Target, a peptidoglycan binding-like domain-containing protein from Streptomyces sp. NTH33: MPADPDGPGTLREGGTGPDVAELQQRLLRVPDVYRDGSTGGHYDSTLKAAVARFQLWYGISGDETGVYGDDTRRALESRTTLDDG

Starting nanobody (VHH): QVQLQESGGGLVQAGGSLRLSCAASGIITSEDVVAWYRQTPGKQRERIAIIYIGGRISYVDSVKGRFTISRDDAKNTMYLQMNSLIPEDTAVYYCNLIRITETSLDDFWGRGTQVTVSS

Modelled complex:
């Protein structure tokens, strides 16, 4: 499935910023996919593996494996709530 | 680093069965995800069966009830049992292994095996 290069909110390896940090914070709340992972806002190979693990554990098929697209975001946000808001 | 080799493809009459095997060159662990894809000329490759982390199995609707994916980690082999074959199942079938570690995602593919279902 080709990635949408202009899709808002798509995050992938090499990305940085507060949206990546939010992804990291949410993944820490999911059991056993991002244990003790960084929240520094860098989408490194460790974060890529964690996103893939989340996708493959919960059967998310609409995004490229290891890429945080719309389907993965919807699934993760439905399972997590950030307390700093 | 992991090489995958499919076998068991060939020509079969409609209504028949085939069992595809996919041998891995190294040890398969419970953290590896295994899947089968197929591709017909001019179409995108389609994932038809997968064993997710934790053992949950999923199939696309077109093969559900007819195909069964399995794995034998002691033999480093995964399988696709294909029953009640129809001509629309004609395709090149690929096995796929996804290895996820704490720090990496590695994706391995076989070379494919042709399955041809005659009417």
């Amino acid at each position: 499935m080709p990635a949408d290069p202009d899709g808002p909110g798509t995050l992938r390896e090499g990305g940085t910023g507060p949206d990546v940090a939010e992804l990291q914070q949410r993944l820490l709340r999911v059991p056993d996919v991002y244990r003790d992972g960084s929240t520094g806002g860098h989408y490194d190979s460790t974060l890529k593996a964690a996103v893939a693990r989340f996708q493959l554990w919960y059967g998310i098929s609409g995004d490229e494996t290891g890429v945080y697209g719309d389907d993965t975001r919807r699934a993760l946000e439905s399972r997590t709530t950030l307390d700093d808001g | 680093q992991v090489q995958l080799q499919e076998s068991g493809g060939g020509l079969v009459q409609a209504g028949g069965s085939l069992r595809l095997s996919c041998a891995a060159s190294g040890i398969i662990t419970s953290e590896d995800v295994v899947a089968w894809y197929r591709q017909t000329p001019g179409k995108q490759r389609e994932r038809i069966a997968i064993i997710y982390i934790g053992g949950r199995i999923s199939y696309v609707d077109s093969v559900k009830g007819r195909f069964t994916i399995s794995r034998d980690d002691a033999k480093n082999t995964m399988y696709l049992q294909m029953n009640s074959l129809i001509p629309e199942d004609t395709a090149v079938y690929y096995c796929n292994l996804i290895r996820i570690t704490e720090t990496s995602l590695d994706d391995f593919w076989g070379r494919g095996t042709q399955v041809t279902v005659s009417s």

The site comprised the target's helical residues S45, T46, K48, A49, A52, R53 and Q55 to Y58, with loop residues D32 to R35, G59 to S61, D63, T65 and G66. All structures and binding effects described here were computed, not measured. Numbering runs sequentially along each chain rather than following an antibody scheme. Every substitution was made in the nanobody, and each mutant was compared with the working design, the best one up to that point.

## Mutant 1: T101I/T103K

Two CDR3 threonines became isoleucine and lysine. Their contacts were unknown, since the starting nanobody could not be placed reliably on the target. The pair was predicted to be damaging and was dropped. Placement remained uncertain, so neither substitution could be singled out.

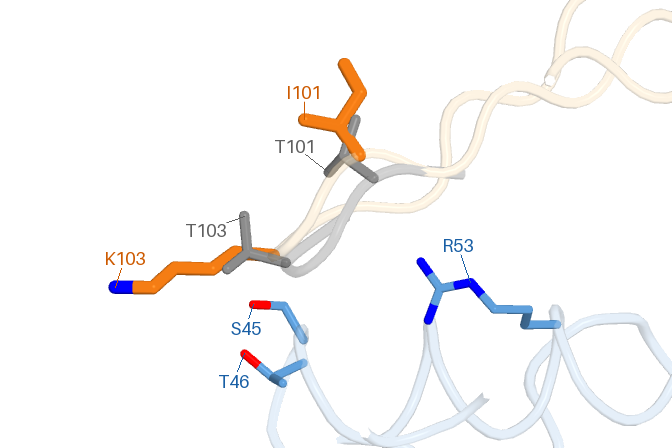
T101I/T103K near target S45, T46 and R53, with old side chains in gray, new ones in orange and target residues in blue. Throughout, dashed lines are the polar contacts of just the one model drawn; some don't hold up in repeat predictions, and the text doesn't count them.

## Mutant 2: Y52V/G54D

In CDR2, an aromatic ring gave way to valine and a glycine to aspartate, neither original residue having known partners. Predicted affinity decreased, and the pair was discarded. No dependable model of the complex emerged to explain the loss.

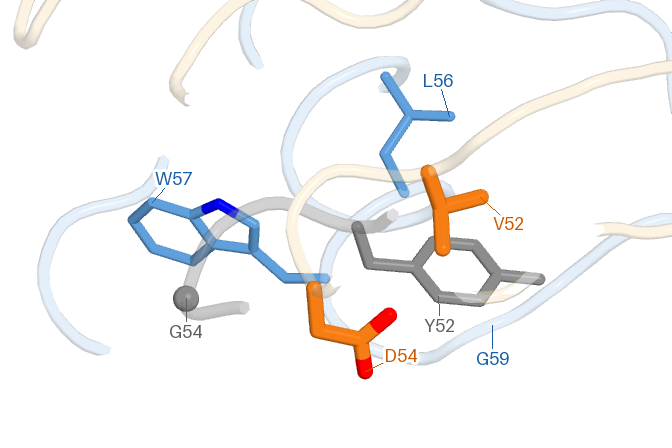
Y52V/G54D with target L56, W57 and G59.

## Mutant 3: T103S

CDR3 T103, whose contacts were unresolved, lost its methyl group but kept a hydroxyl. The substitution was predicted to be tolerated, without benefit, and was not retained. The binding mode stayed undefined.

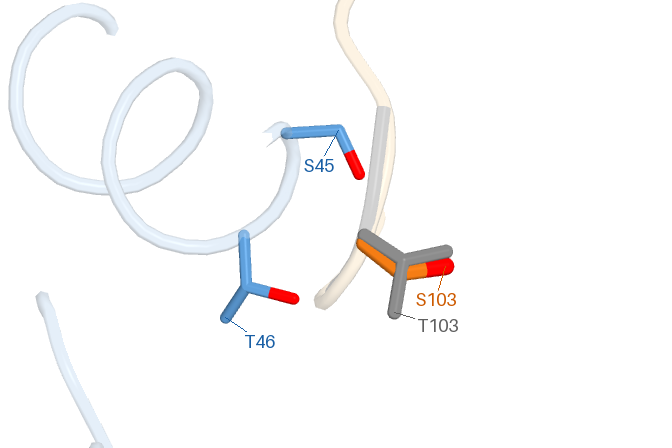
T103S beside target S45 and T46.

## Mutant 4: E102S

A small, neutral serine replaced CDR3 E102, which had no assignable contacts. Predicted affinity was essentially unchanged, and glutamate stayed. The orientation was still uncertain, but removing the charge alone appeared to offer little.

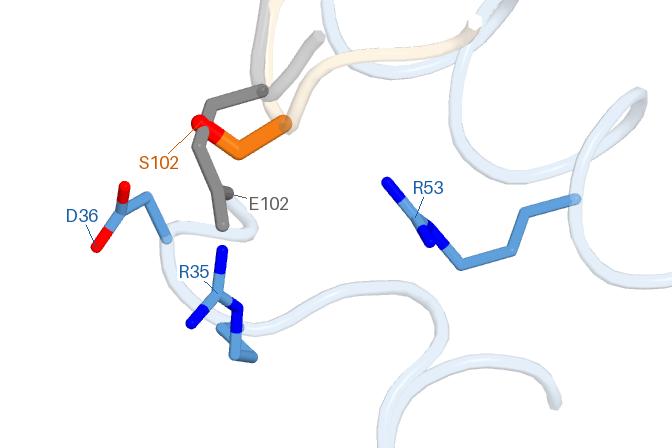
E102S with target R35, D36 and R53.

## Mutant 5: V33I/S104V

Nanobody V33 in CDR1 was enlarged and S104 in CDR3 made hydrophobic; neither had established partners. Together they were expected to reduce affinity and were set aside. The mutant also lacked a reliable placement, leaving the cause unknown.

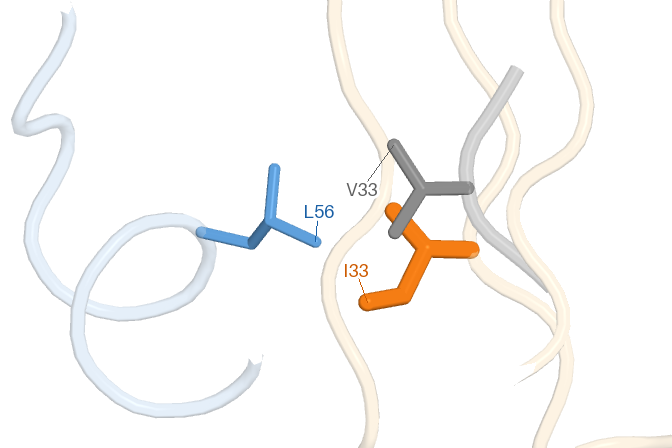
The nanobody's V33I substitution beside target L56.

## Mutant 6: S104T

CDR3 S104, still without defined contacts, gained a methyl group. This was predicted to be tolerated but no improvement, so serine remained. The threonine only grazed target S45 and A49, suggesting a peripheral position.

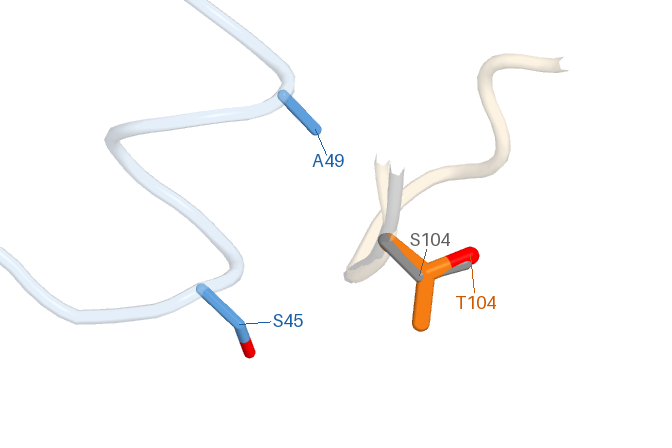
S104T near target S45 and A49.

## Mutant 7: I100V/E102W

CDR3 I100 was shortened and E102 exchanged for a large aromatic residue, neither having had identifiable partners. The combination was predicted to be advantageous and became the working design.

The complex now had a credible arrangement. V100 lay against target A49, A52 and R53, while W102 rested on target D32, V33, R35 and R53. An indole ring can cover hydrophobic surface and lie against arginine side chains, and a compact valine may suit a helix face bearing two alanines. Both explanations were plausible, but neither substitution was tested alone.

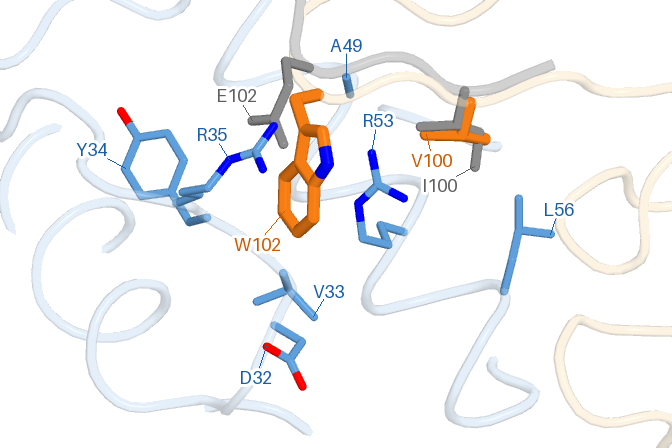
I100V/E102W among target D32, V33, Y34, R35, A49, R53 and L56.

## Mutant 8: S104E

Glutamate replaced CDR3 S104, which only skimmed target S45 and A49. Predicted affinity hardly moved, and the substitution was not kept. Glutamate made the same marginal contacts, consistent with an exposed position able to accept a charge.

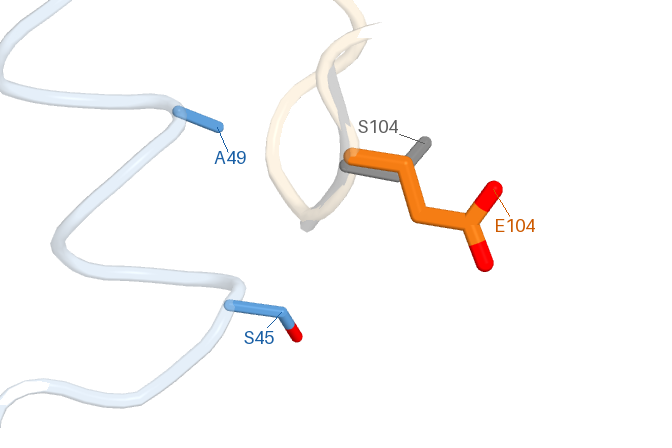
S104E near target S45 and A49.

## Mutant 9: T101I

CDR3 T101, which formed a backbone hydrogen bond to target R53, became isoleucine. The substitution was predicted to be damaging and was rejected. The mutant could no longer be positioned reliably. Isoleucine has the same backbone groups, so the threonine side chain may have helped shape the loop through its smaller size or its hydroxyl. This agreed with mutant 1, which also carried T101I.

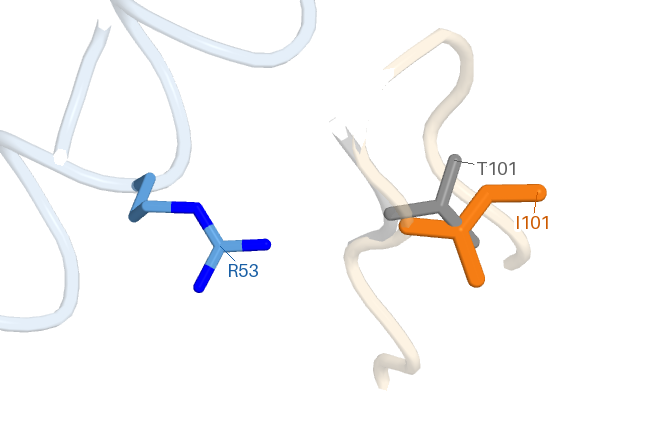
T101I beside target R53.

## Mutant 10: Y52F

The hydroxyl was removed from CDR2 Y52, whose ring lay against target L56 and G59. Predicted affinity stayed about level, and tyrosine was retained. Phenylalanine touched the same two residues, suggesting that the ring supplied the useful contact in this background.

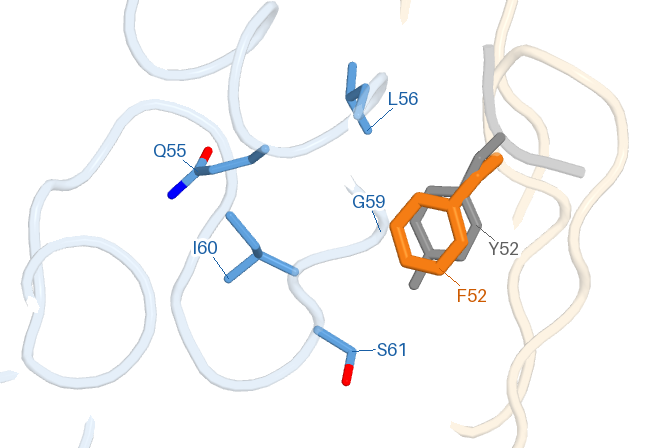
Y52F with target Q55, L56, G59, I60 and S61.

## Mutant 11: L105I

CDR3 L105, in contact with target K48, A52 and T65, was exchanged for its isomer. This was predicted to be tolerated and was not carried forward. Isoleucine kept those contacts and added target A49 to no evident advantage, so either branching pattern seemed to fit.

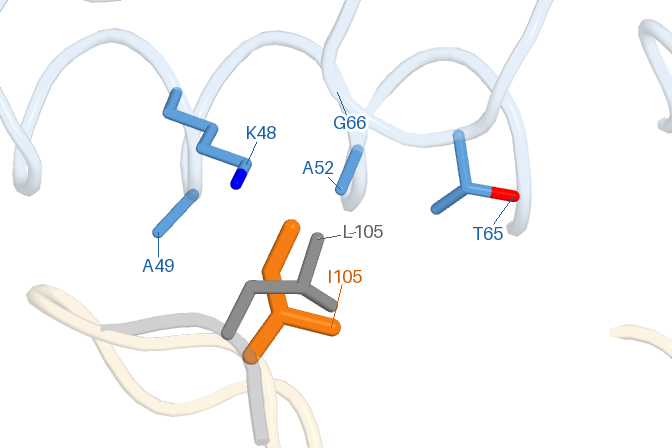
L105I among target K48, A49, A52, T65 and G66.

## Mutant 12: I53V

CDR2 I53, which sat against target L56 and W57, was shortened by one carbon. Predicted affinity increased greatly, and the mutant became the working design.

V53 kept both contacts and formed a main-chain hydrogen bond with the backbone of target L56. Elsewhere, nanobody E31 met target W57, and nanobody Q44 met target A3. The smaller side chain may have let CDR2 and neighboring CDR1 settle better around the end of the target helix.

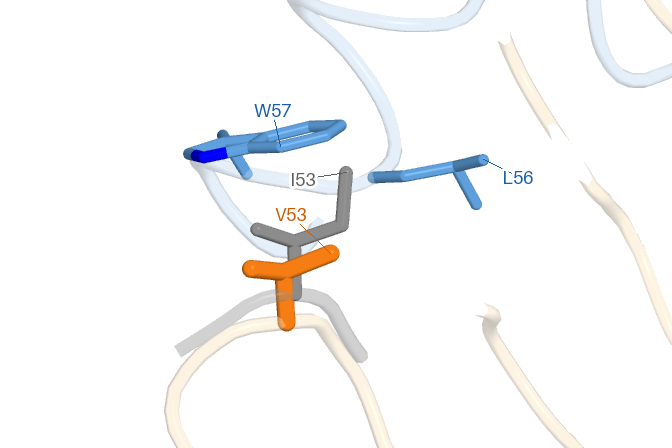
I53V against target L56 and W57.

## Mutant 13: Y52F

The hydroxyl of CDR2 Y52, a residue still touching target L56 and G59, was removed again, now with V53 alongside. The substitution was expected to enhance affinity and was adopted.

F52 reached target I60 and S61 as well as L56 and G59, while the contact between nanobody Q44 and target A3 disappeared. Given the neutral result of mutant 10, V53 had probably repositioned the loop so that a ring without a hydroxyl could fit more closely. The value of a substitution could therefore depend on its neighbor.

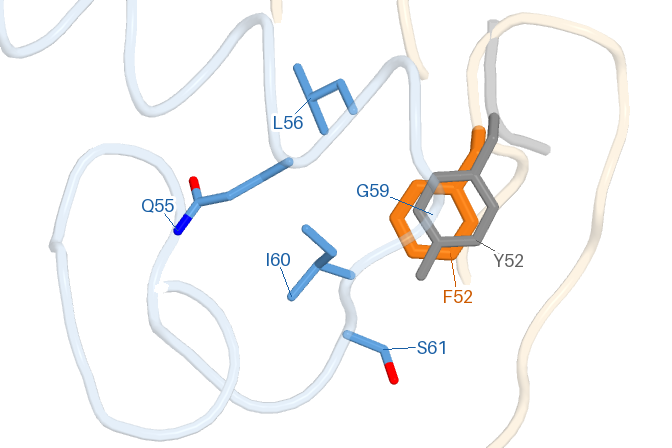
Y52F in the V53 background, with target Q55, L56, G59, I60 and S61.

## Mutant 14: I98M

Methionine replaced CDR3 I98, which contacted target L56 and T65. This was predicted to be advantageous and joined the working design.

M98 had the same partners. Nanobody R56 lost its hydrogen bond to the backbone of target G59, and nanobody L105 lost contact with target K48. The contacts thus did not explain the gain, although a flexible, unbranched side chain may have filled the space more comfortably.

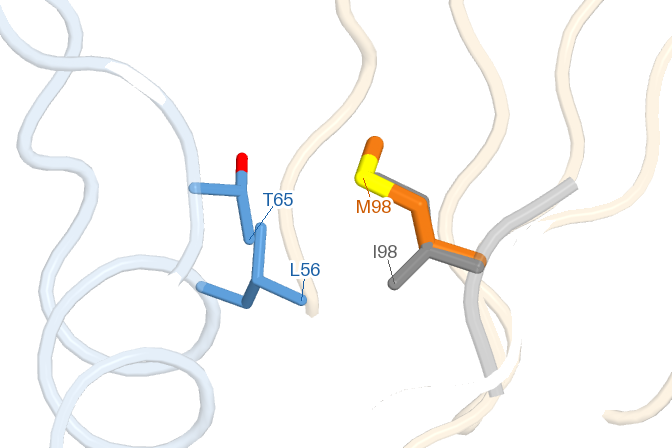
I98M between target L56 and T65.

## Mutant 15: V33A

Nanobody V33 in CDR1, which touched target L56, was trimmed to alanine. The change was predicted to be tolerated, with no gain, so valine stayed. Alanine still reached target L56, suggesting that the extra methyl groups contributed little.

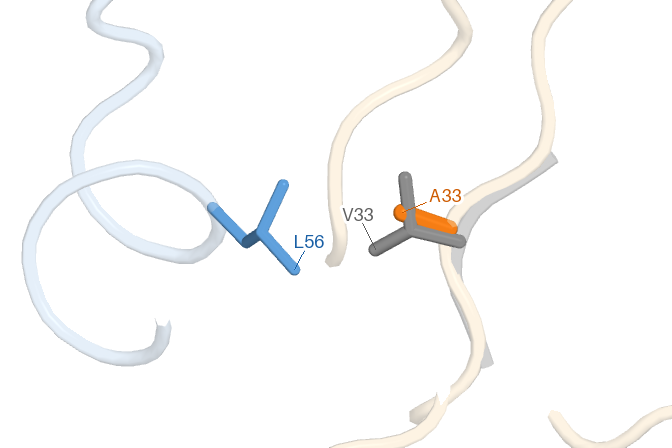
The nanobody's V33A substitution beside target L56.

## Mutant 16: V53I

Isoleucine was restored at CDR2 position 53, where valine contacted target L56 and W57 and shared a backbone hydrogen bond with L56. Predicted affinity decreased sharply, and valine was kept.

I53 preserved all these interactions, so the hydrogen bond alone could not account for valine's advantage. The losses lay elsewhere: nanobody E31 left target W57, M98 left target L56, and V100 lost a backbone hydrogen bond to target R53. One extra carbon apparently disturbed the seating of the other two loops.

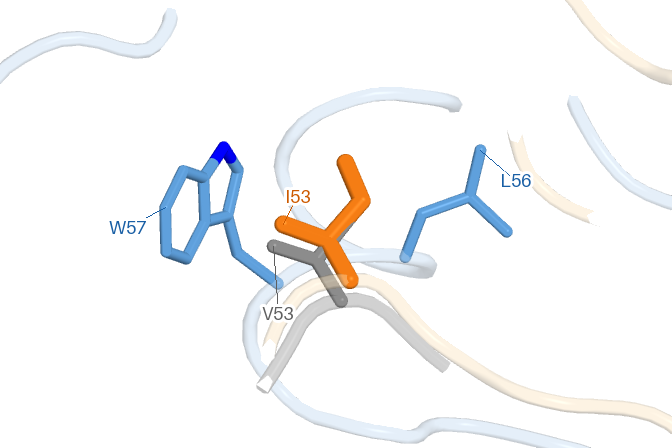
V53I against target L56 and W57.

## Final design and target preferences

The best design overall was mutant 14, carrying Y52F/I53V/I98M/I100V/E102W. Its interface was modelled with confidence, and its predicted affinity was far above that of the starting nanobody.

Final sequence: QVQLQESGGGLVQAGGSLRLSCAASGIITSEDVVAWYRQTPGKQRERIAIIFVGGRISYVDSVKGRFTISRDDAKNTMYLQMNSLIPEDTAVYYCNLMRVTWTSLDDFWGRGTQVTVSS

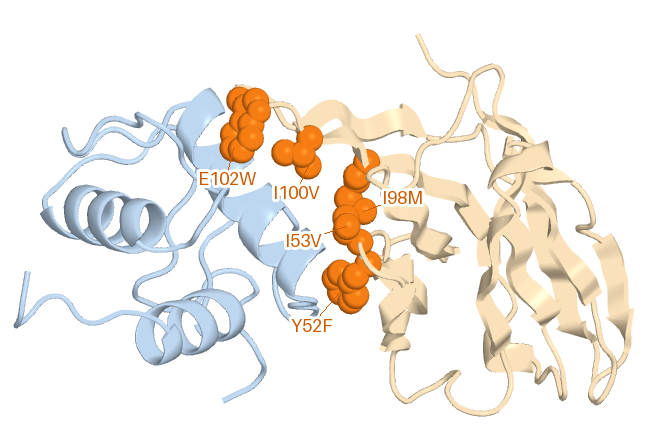
The whole final complex, with the target in pale blue, the nanobody in pale orange and side chains that differ from the start as orange spheres.

The predictions favored a close hydrophobic fit around target L56, which was surrounded by nanobody V33, F52, V53 and M98. Valine rather than isoleucine at position 53 was the clearest preference, accompanied by nanobody E31 lying against target W57. With that valine present, phenylalanine was preferred at 52, over the target's G59 to S61 loop, and methionine at 98, between target L56 and T65.

Target R53 formed a second focus. The predictions favored compact V100 and aromatic W102 as a pair around it, with the tryptophan extending to target D32, V33 and R35, and with V100 and T101 making backbone hydrogen bonds to the arginine. Nanobody L105 covered target A52 and T65. Further hydrogen bonds ran from nanobody T103 to the backbone of target S45, and from framework R47, which was never varied, to target T65 and the S61 backbone.

In the backgrounds tested, the nanobody accepted alanine at 33, serine at 103, threonine or glutamate at 104 and isoleucine at 105. The predictions argued against isoleucine at 101, against the Y52V/G54D and V33I/S104V pairs in the starting background, and above all against the extra bulk of isoleucine at 53.